# Minibinder mutations against a Myb/SANT-like domain protein

The target is a Myb/SANT-like DNA-binding domain-containing protein from Merluccius polli.

Target sequence: MATGKRRAMYFNNVELETLMHTYGEYLHVFRKKSNTAAAAKERETAWENIASRVNACSPAGEKRTWQQLKMKYKNIVQTANRKKADSRKTGGGPAPPPLTEAEEP

Starting binder: SSEEEESESESEFVDRIAEALEKIENVLKREPSLSEIEELARELAEEYGGLMAVVIEAIEEGEFPEDVKEAFVKAYLRYRAEKAAQ

Folding the sequences together gives this model.
Amino acid sequence: MATGKRRAMYFNNVELETLMHTYGEYLHVFRKKSNTAAAAKERETAWENIASRVNACSPAGEKRTWQQLKMKYKNIVQTANRKKADSRKTGGGPAPPPLTEAEEP
Amino acid sequence: SSEEEESESESEFVDRIAEALEKIENVLKREPSLSEIEELARELAEEYGGLMAVVIEAIEEGEFPEDVKEAFVKAYLRYRAEKAAQ
């Protein structure tokens, strides 16, 4: 029943937290500089393990494939980098910290 | 605009990651000592927890000197291993 639409696959807080935490346990795999088929398989296996953990920690949620989790992870990283690049323009928010001279009384 | 359908919590994750990336840039661009890199990695791991994995990936894609990237990532991984052993 996979639709293939990334926007239809909203992730809850448990899934996102588990995704990020478990990815961190496999950083040693993802940081390898090797481009061999064996290294690619290791990364795929790591993503399969991440998916198993996310699904186990969110049993009431929809089951996620490892490809969906990898794509979500990439999208989050890319979005965060763009927000960082634009933080001075858009991150100014509705009320700048220096509302008055009293920010540090 | 096409990102308006993201959940509120996902947007908060993204904002926190961007915040951590900015803090890292502010320190790592100043040619920090190894000690400063190690302290930063520990402090951020405490503050951001599991989100640091995403930050590490973004650092790897960023334009920092390779020795700085390696030192930061190594320090973070050591801290995570120490926490896991507790």
């Amino acid at each position: 029943m996979a639709t293939g639409k990334r926007r239809a696959m909203y992730f809850n807080n448990v899934e996102l937290e588990t995704l990020m935490h478990t990815y961190g346990e496999y950083l040693h795999v993802f940081r390898k500089k090797s481009n061999t088929a064996a290294a690619a398989k290791e990364r795929e296996t790591a993503w399969e393990n991440i998916a198993s953990r996310v699904n186990a920690c969110s049993p009431a949620g929809e089951k996620r494939t490892w490809q969906q989790l990898k794509m979500k992870y990439k999208n989050i990283v890319q979005t965060a980098n763009r927000k960082k690049a634009d933080s001075r323009k858009t991150g100014g928010g509705p009320a700048p910290p220096p509302l008055t001279e009293a920010e540090e009384p | 605009s096409s990102e308006e359908e993201e959940s509120e919590s996902e947007s908060e994750f993204v904002d926190r990651i961007a915040e951590a990336l900015e803090k890292i840039e502010n320190v790592l661009k100043r040619e920090p000592s190894l000690s400063e890199i190690e302290e930063l990695a520990r402090e951020l791991a405490e503050e951001y927890g599991g989100l640091m994995a995403v930050v590490i990936e973004a650092i790897e894609e960023g334009e920092f000197p390779e020795d700085v990237k390696e030192a930061f990532v190594k320090a973070y991984l050591r801290y995570r291993a120490e926490k896991a052993a507790q």

All structures and binding effects here are computed estimates that only experiments could confirm.

## The N-terminal loop and helix 3

The modeled complex suggests that p.Ser9Pro, versus the starting binder, leaves binding about the same. The binder's loop serine hydrogen-bonds to target Asn13, whereas proline only rests against it, so this bond looks dispensable. The starting binder remains the running best.

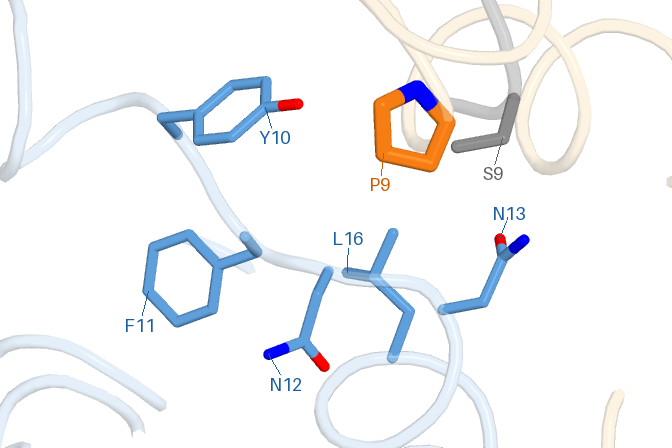
Binder p.Ser9Pro near target Asn13 and Leu16, with the old side chain gray, the new one orange and target residues blue. Throughout, dashed lines are the polar contacts of just the one model drawn; the discussion ignores those that don't recur across predictions.

The p.Glu57Asp mutant is predicted to bind more strongly than the running best. In helix 3, glutamate hydrogen-bonds to target Tyr23 and lies against Tyr73. Aspartate, one carbon shorter, packs against and hydrogen-bonds to both tyrosines, probably because its carboxylate sits better between their hydroxyls. The backbone of binder Ala58 also gains a bond to target Asn81. Asp57 is carried forward.

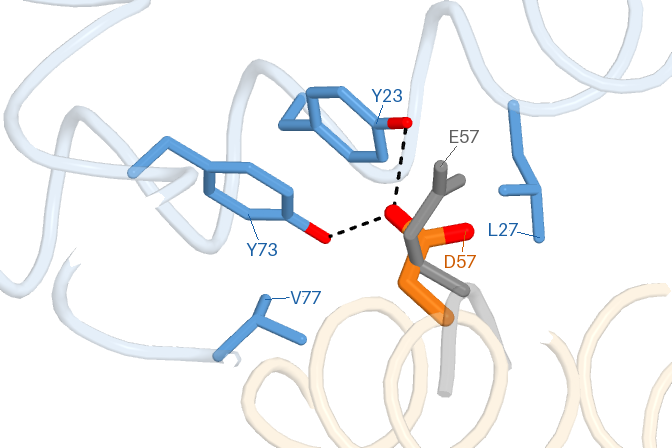
Binder p.Glu57Asp with target Tyr23, Leu27, Tyr73 and Val77.

With p.Val54Ala, interaction with the target is expected to be favored. Valine in helix 3 touches target Met20, Tyr73 and Val77, while alanine keeps only Tyr73. Elsewhere, binder Glu10 picks up target Ile76 and binder Val14 lets go of target Lys83. These contacts do not readily explain the gain. Ala54 joins the running best.

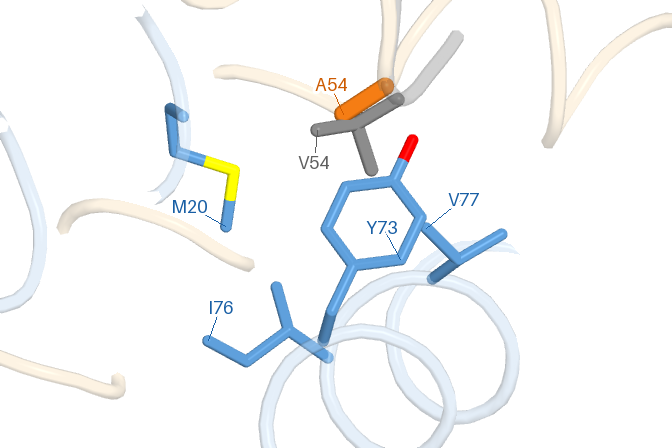
Binder p.Val54Ala with target Met20, Tyr73, Ile76 and Val77.

Taken together, p.Glu5Ser + p.Ala53Val + p.Gly62Arg appear to favor predicted binding. Loop position 5 has no lasting target contact either way. In helix 3, Ala53 touches target Tyr23 and Leu27; the larger valine meets Met20 and Tyr23, and its backbone hydrogen-bonds to Tyr73. In the loop after that helix, arginine hydrogen-bonds to target Asn81, which glycine only grazes. Either the hydrophobic packing or the new bonds could contribute. All three mutations are kept.

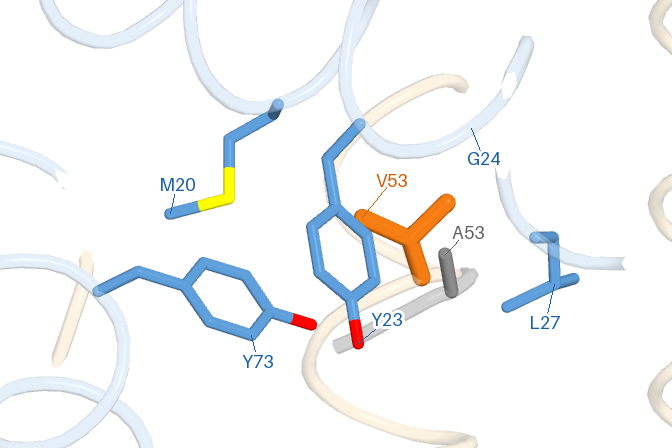
Binder p.Ala53Val with target Met20, Tyr23, Gly24, Leu27 and Tyr73.

## Helices 1 and 3 against the target's hydrophobic face

The model suggests that p.Ile17Leu, versus the running best, makes little difference to binding. Isoleucine in helix 1 rests on target Ala80, and leucine reaches Ile76 as well. Binder Leu51 regains target Met20, but other helix 3 contacts lapse. Either hydrophobic isomer seems to fit, and Ile17 stays.

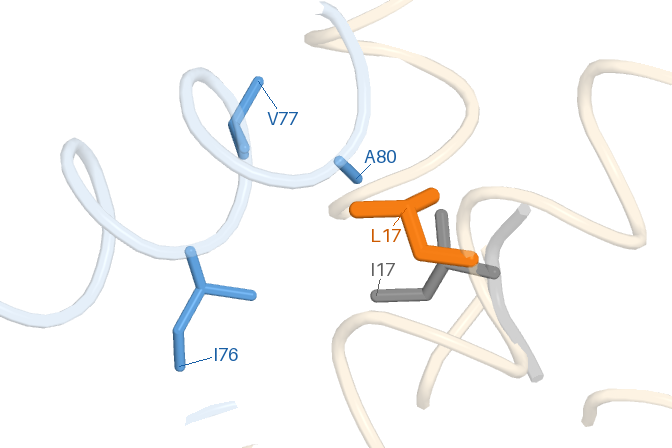
Binder p.Ile17Leu with target Ile76, Val77 and Ala80.

The p.Ile17Asp mutant is predicted to bind far less strongly than the running best. No reliable complex emerges, so its contacts cannot be read. A carboxylate facing target Ala80 would probably shed water without finding a polar partner, a cost that isoleucine and leucine avoid. The mutation is dropped.

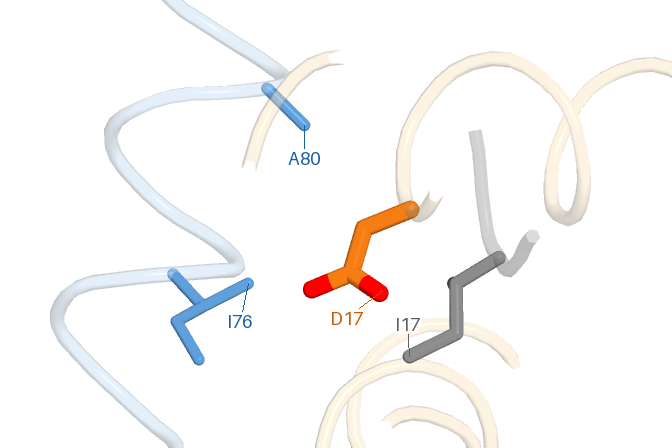
Binder p.Ile17Asp with target Ile76 and Ala80.

With p.Ala54Met + p.Asp57Val + p.Ala58Ser, all in helix 3, interaction is expected to be disfavored. Met54 adds target Ile76 to alanine's contacts with Met20 and Tyr73. Ser58 hydrogen-bonds to target Asn81, as the alanine backbone does. Val57 preserves the packing on target Tyr23, Tyr73 and Val77 but cannot hydrogen-bond to the tyrosines. That loss is a plausible cause, though this mutant does not isolate it. None is kept.

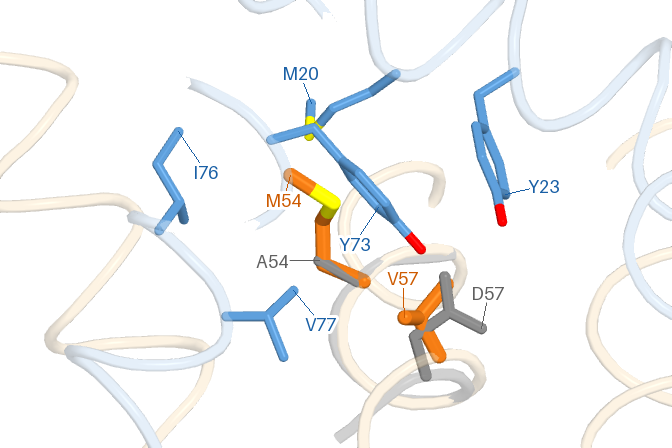
Binder p.Asp57Val and p.Ala54Met with target Met20, Tyr23, Tyr73, Ile76 and Val77.

As a set, p.Ala18Phe + p.Leu21Phe + p.Ala54Leu appear to disfavor predicted binding sharply. In helix 1, Ala18 only brushes target Ala80 and Lys83, while phenylalanine lies against Lys83 and Lys84. Phe21 keeps leucine's contact with target Asn81 but loses Ala80. Leu54 adds target Ile76, and binder Arg62 loses its bond to target Asn81. The combined bulk may keep the helices from seating closely. The running best stands.

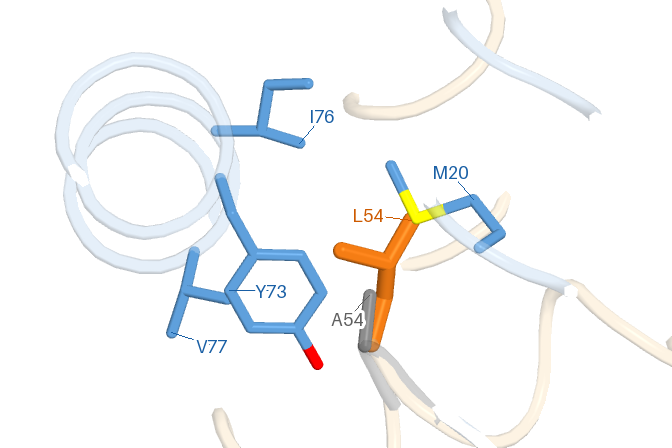
Binder p.Ala54Leu with target Met20, Tyr73, Ile76 and Val77.

## The rim of the interface

The modeled complex suggests that p.Glu6Met + p.Arg80Ser, versus the running best, loosens binding. Loop residue 6 moves from target Tyr10 to Ile76 and Thr79, while binder Glu10 loses Ile76. In helix 4, Arg80 hydrogen-bonds to the backbone of target Gly24 and lies against target Glu25; serine, probably too short, makes no lasting contact. Either change could be responsible, and both are dropped.

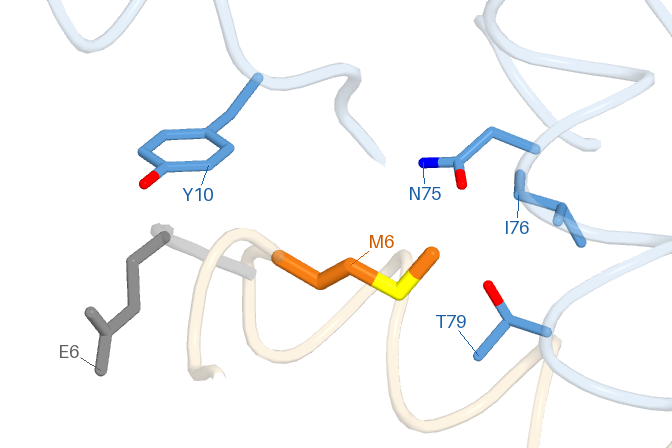
Binder p.Glu6Met, with the old binder laid onto the new pose, beside target Tyr10, Asn75, Ile76 and Thr79.

The p.Phe13Arg + p.Arg62Trp mutant is predicted to bind more strongly than the running best. In helix 1, Phe13 covers target Leu16, Glu17 and Met20. Arginine gives up Met20 but keeps the other two and forms a salt bridge with Glu17, while binder Leu51 takes up Met20. Trp62 retains the hydrogen bond to target Asn81 and adds packing on Lys84. It also removes a positive charge near that lysine, which may help. The credit cannot be divided, and both are carried forward.

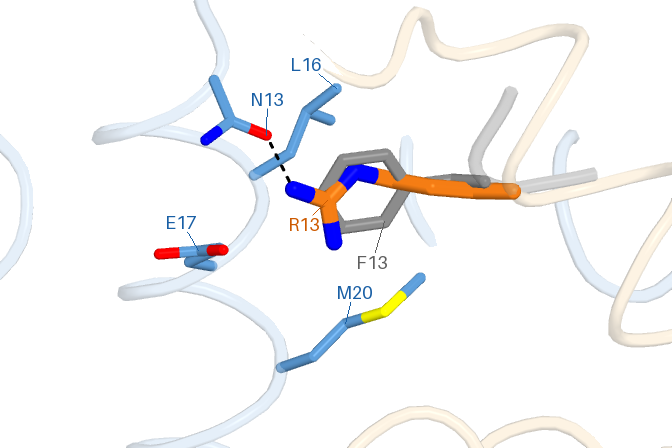
Binder p.Phe13Arg with target Asn13, Leu16, Glu17 and Met20.

With p.Ser7Pro + p.Glu10Ser + p.Glu31Met, interaction is expected to be largely unaffected. Loop residue 7 only skims the target, and loop residue 31 makes no lasting contact in either form. At position 10 in helix 1, a salt bridge to target Lys72 and packing on Lys72 and Ile76 give way to a serine hydrogen bond to Lys72. A neutral polar partner may be enough for this lysine. The running best is unchanged.

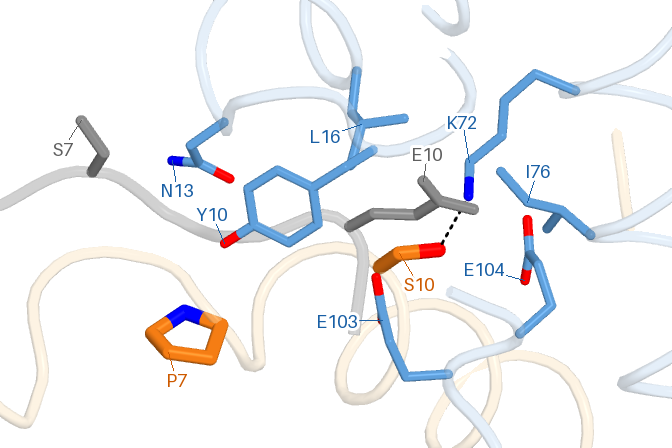
Binder p.Glu10Ser and p.Ser7Pro with target Tyr10, Asn13, Leu16, Lys72 and Ile76.

## Packing and polar contacts along the helices

Taken on its own, p.Val14Phe appears to disfavor predicted binding strongly. Valine in helix 1 fits against target Ile76, Thr79 and Ala80. Phenylalanine trades Ala80 for Lys83, and binder Glu10 loses target Ile76. The ring is probably too large for a spot where two helices pass closely. Val14 stays.

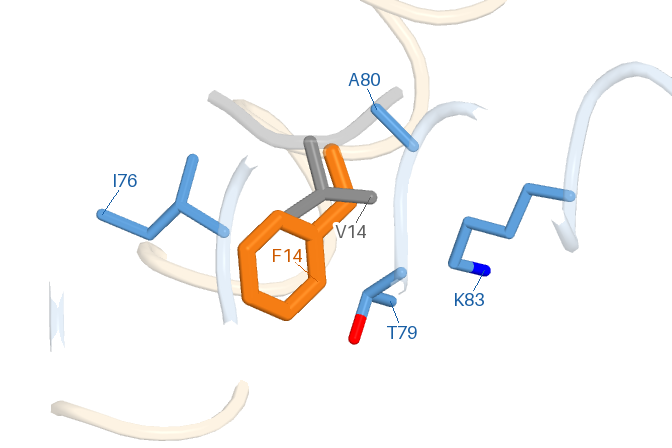
Binder p.Val14Phe with target Ile76, Thr79, Ala80 and Lys83.

The model suggests that p.Glu25Ala + p.Glu60Leu + p.Tyr76Leu, versus the running best, greatly loosens binding. No trustworthy pose is found. In the running best, binder Glu25 in helix 1 forms salt bridges with target Lys84 and Arg88, and Glu60 in helix 3 with target Arg31 and Lys33. Binder Tyr76 in helix 4 covers target Gly24 and Leu27. Removing both acids plausibly weakens attraction to these basic patches, though the lost ring may matter too. All three mutations are dropped.

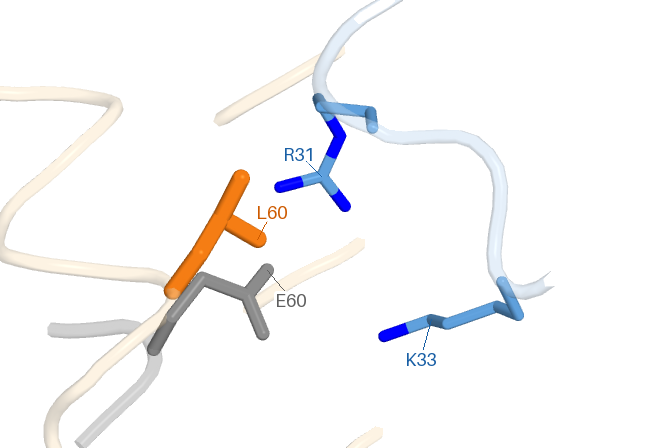
Binder p.Glu60Leu, laid onto the earlier design's pose, with target Arg31 and Lys33.

The p.Asp57Met mutant is predicted to bind much less strongly than the running best. Methionine still packs on target Tyr23, Tyr73 and Val77, but both tyrosine hydrogen bonds vanish, as do the bonds from binder Ala58 and Glu61 to target Asn81. Read alongside glutamate and valine, this suggests that the site needs a short hydrogen-bond acceptor as well as packing. Asp57 stays.

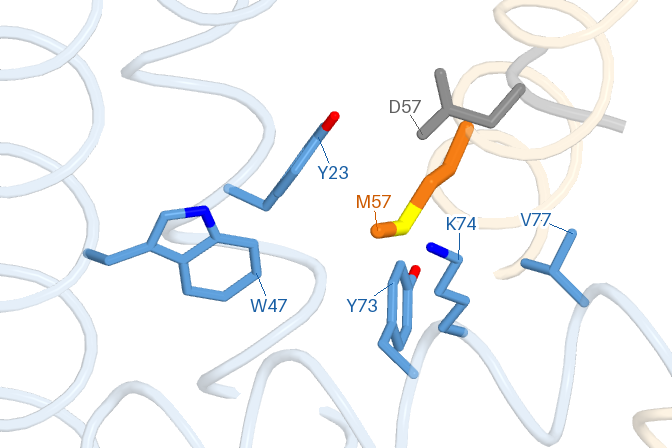
Binder p.Asp57Met with target Tyr23, Trp47, Tyr73, Lys74 and Val77.

With p.Arg13Leu + p.Ala18Thr + p.Ala54Met, interaction is expected to be about the same. Leu13 gives up the salt bridge to target Glu17 and packs on Leu16, Met20 and Ile76. Thr18 hydrogen-bonds to the backbone of target Ala80 and touches Lys83 and Lys84. Met54 spreads across target Met20, Tyr73, Ile76 and Val77, where alanine makes only glancing contact. New packing may offset the lost salt bridge, and a large residue at 54 is evidently tolerable in this setting. The mutant is not adopted.

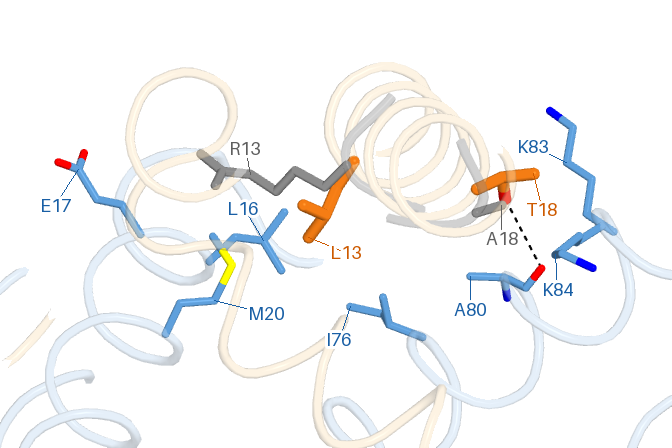
Binder p.Arg13Leu and p.Ala18Thr with target Leu16, Glu17, Met20, Ile76, Ala80, Lys83 and Lys84.

By itself, p.Arg80Phe appears to disfavor predicted binding. Arginine in helix 4 now hydrogen-bonds to the backbone of target His21 and forms a salt bridge with target Glu25. Phenylalanine touches both but supplies neither polar interaction. Together with the serine mutant, this points to a need for both reach and positive charge. Arg80 stays.

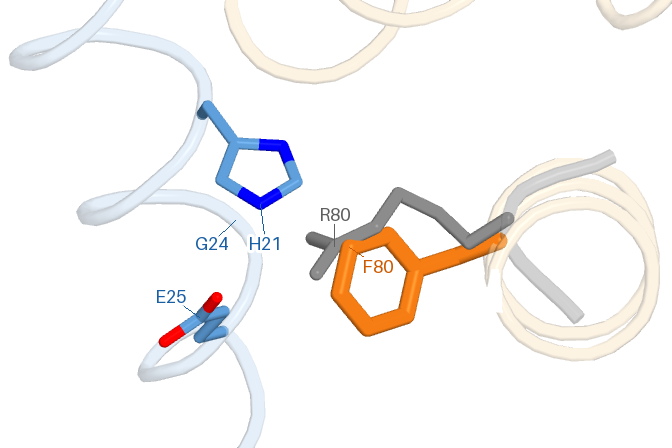
Binder p.Arg80Phe with target His21, Gly24 and Glu25.

The modeled complex suggests that p.Ala58His, versus the running best, loosens binding by a wide margin. Histidine in helix 3 still hydrogen-bonds to target Asn81 and adds packing on Val77. However, binder Glu10 loses its packing on target Lys72 and Ile76, and binder Glu25 its packing on target Lys84. The ring may act as a wedge that shifts helix 1. Ala58 stays.

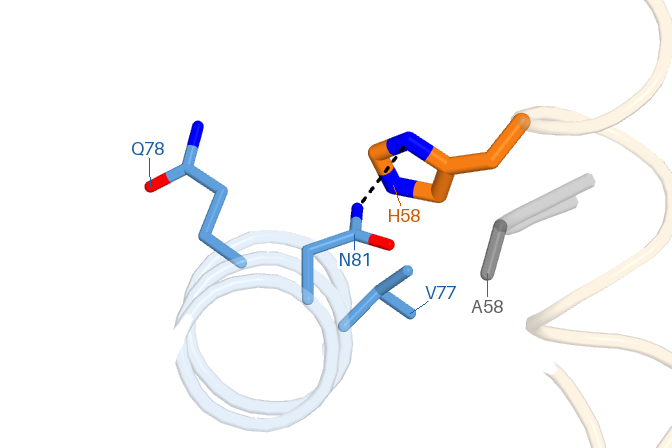
Binder p.Ala58His with target Val77, Gln78 and Asn81.

## What the target wants from a binder

The best design overall carries p.Glu5Ser + p.Phe13Arg + p.Ala53Val + p.Val54Ala + p.Glu57Asp + p.Gly62Trp. It is predicted to bind far better than the starting binder, with a confidently modeled interface.

Final binder: SSEESESESESERVDRIAEALEKIENVLKREPSLSEIEELARELAEEYGGLMVAVIDAIEEWEFPEDVKEAFVKAYLRYRAEKAAQ

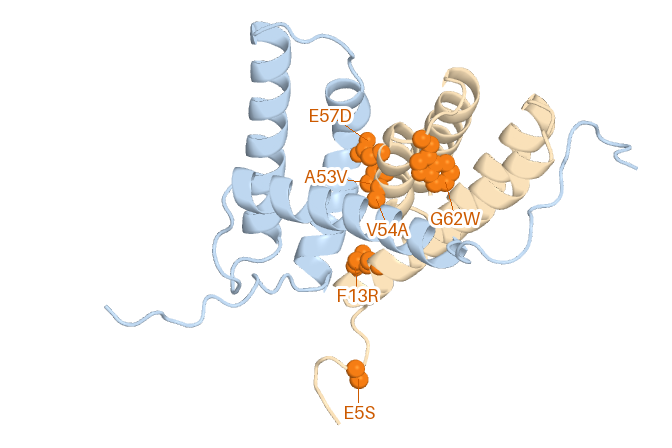
The final complex, with the target pale blue, the binder pale orange and side chains that differ from the start as orange spheres.

The predictions favor a compact hydrophobic center. Binder Val14, Ile17, Ala18 and Leu21 meet the target helix around Ala80, with leucine also acceptable at 17. Binder Leu51 and Val53 cover target Met20. Alanine beats valine at binder position 54, although methionine is tolerated in one combination. The clearest polar preference is binder Asp57, hydrogen-bonded to target Tyr23 and Tyr73. Nearby, binder Ala58, Glu61 and Trp62 bond to target Asn81.

Around this center, the predictions favor complementary charge: binder Glu25 facing target Lys84 and Arg88, binder Glu60 and Glu66 facing target Arg31 and Lys33, and binder Arg80 facing target Glu25. Of these, only Arg80 is tested alone. Binder positions 10 and 13 look more adaptable.

The predictions argue against rings at binder positions 14 and 58, an acid at 17, and nonpolar replacements for Asp57 or Arg80. Extra contact does not by itself improve predicted binding, especially when a bulky side chain disturbs the fit elsewhere.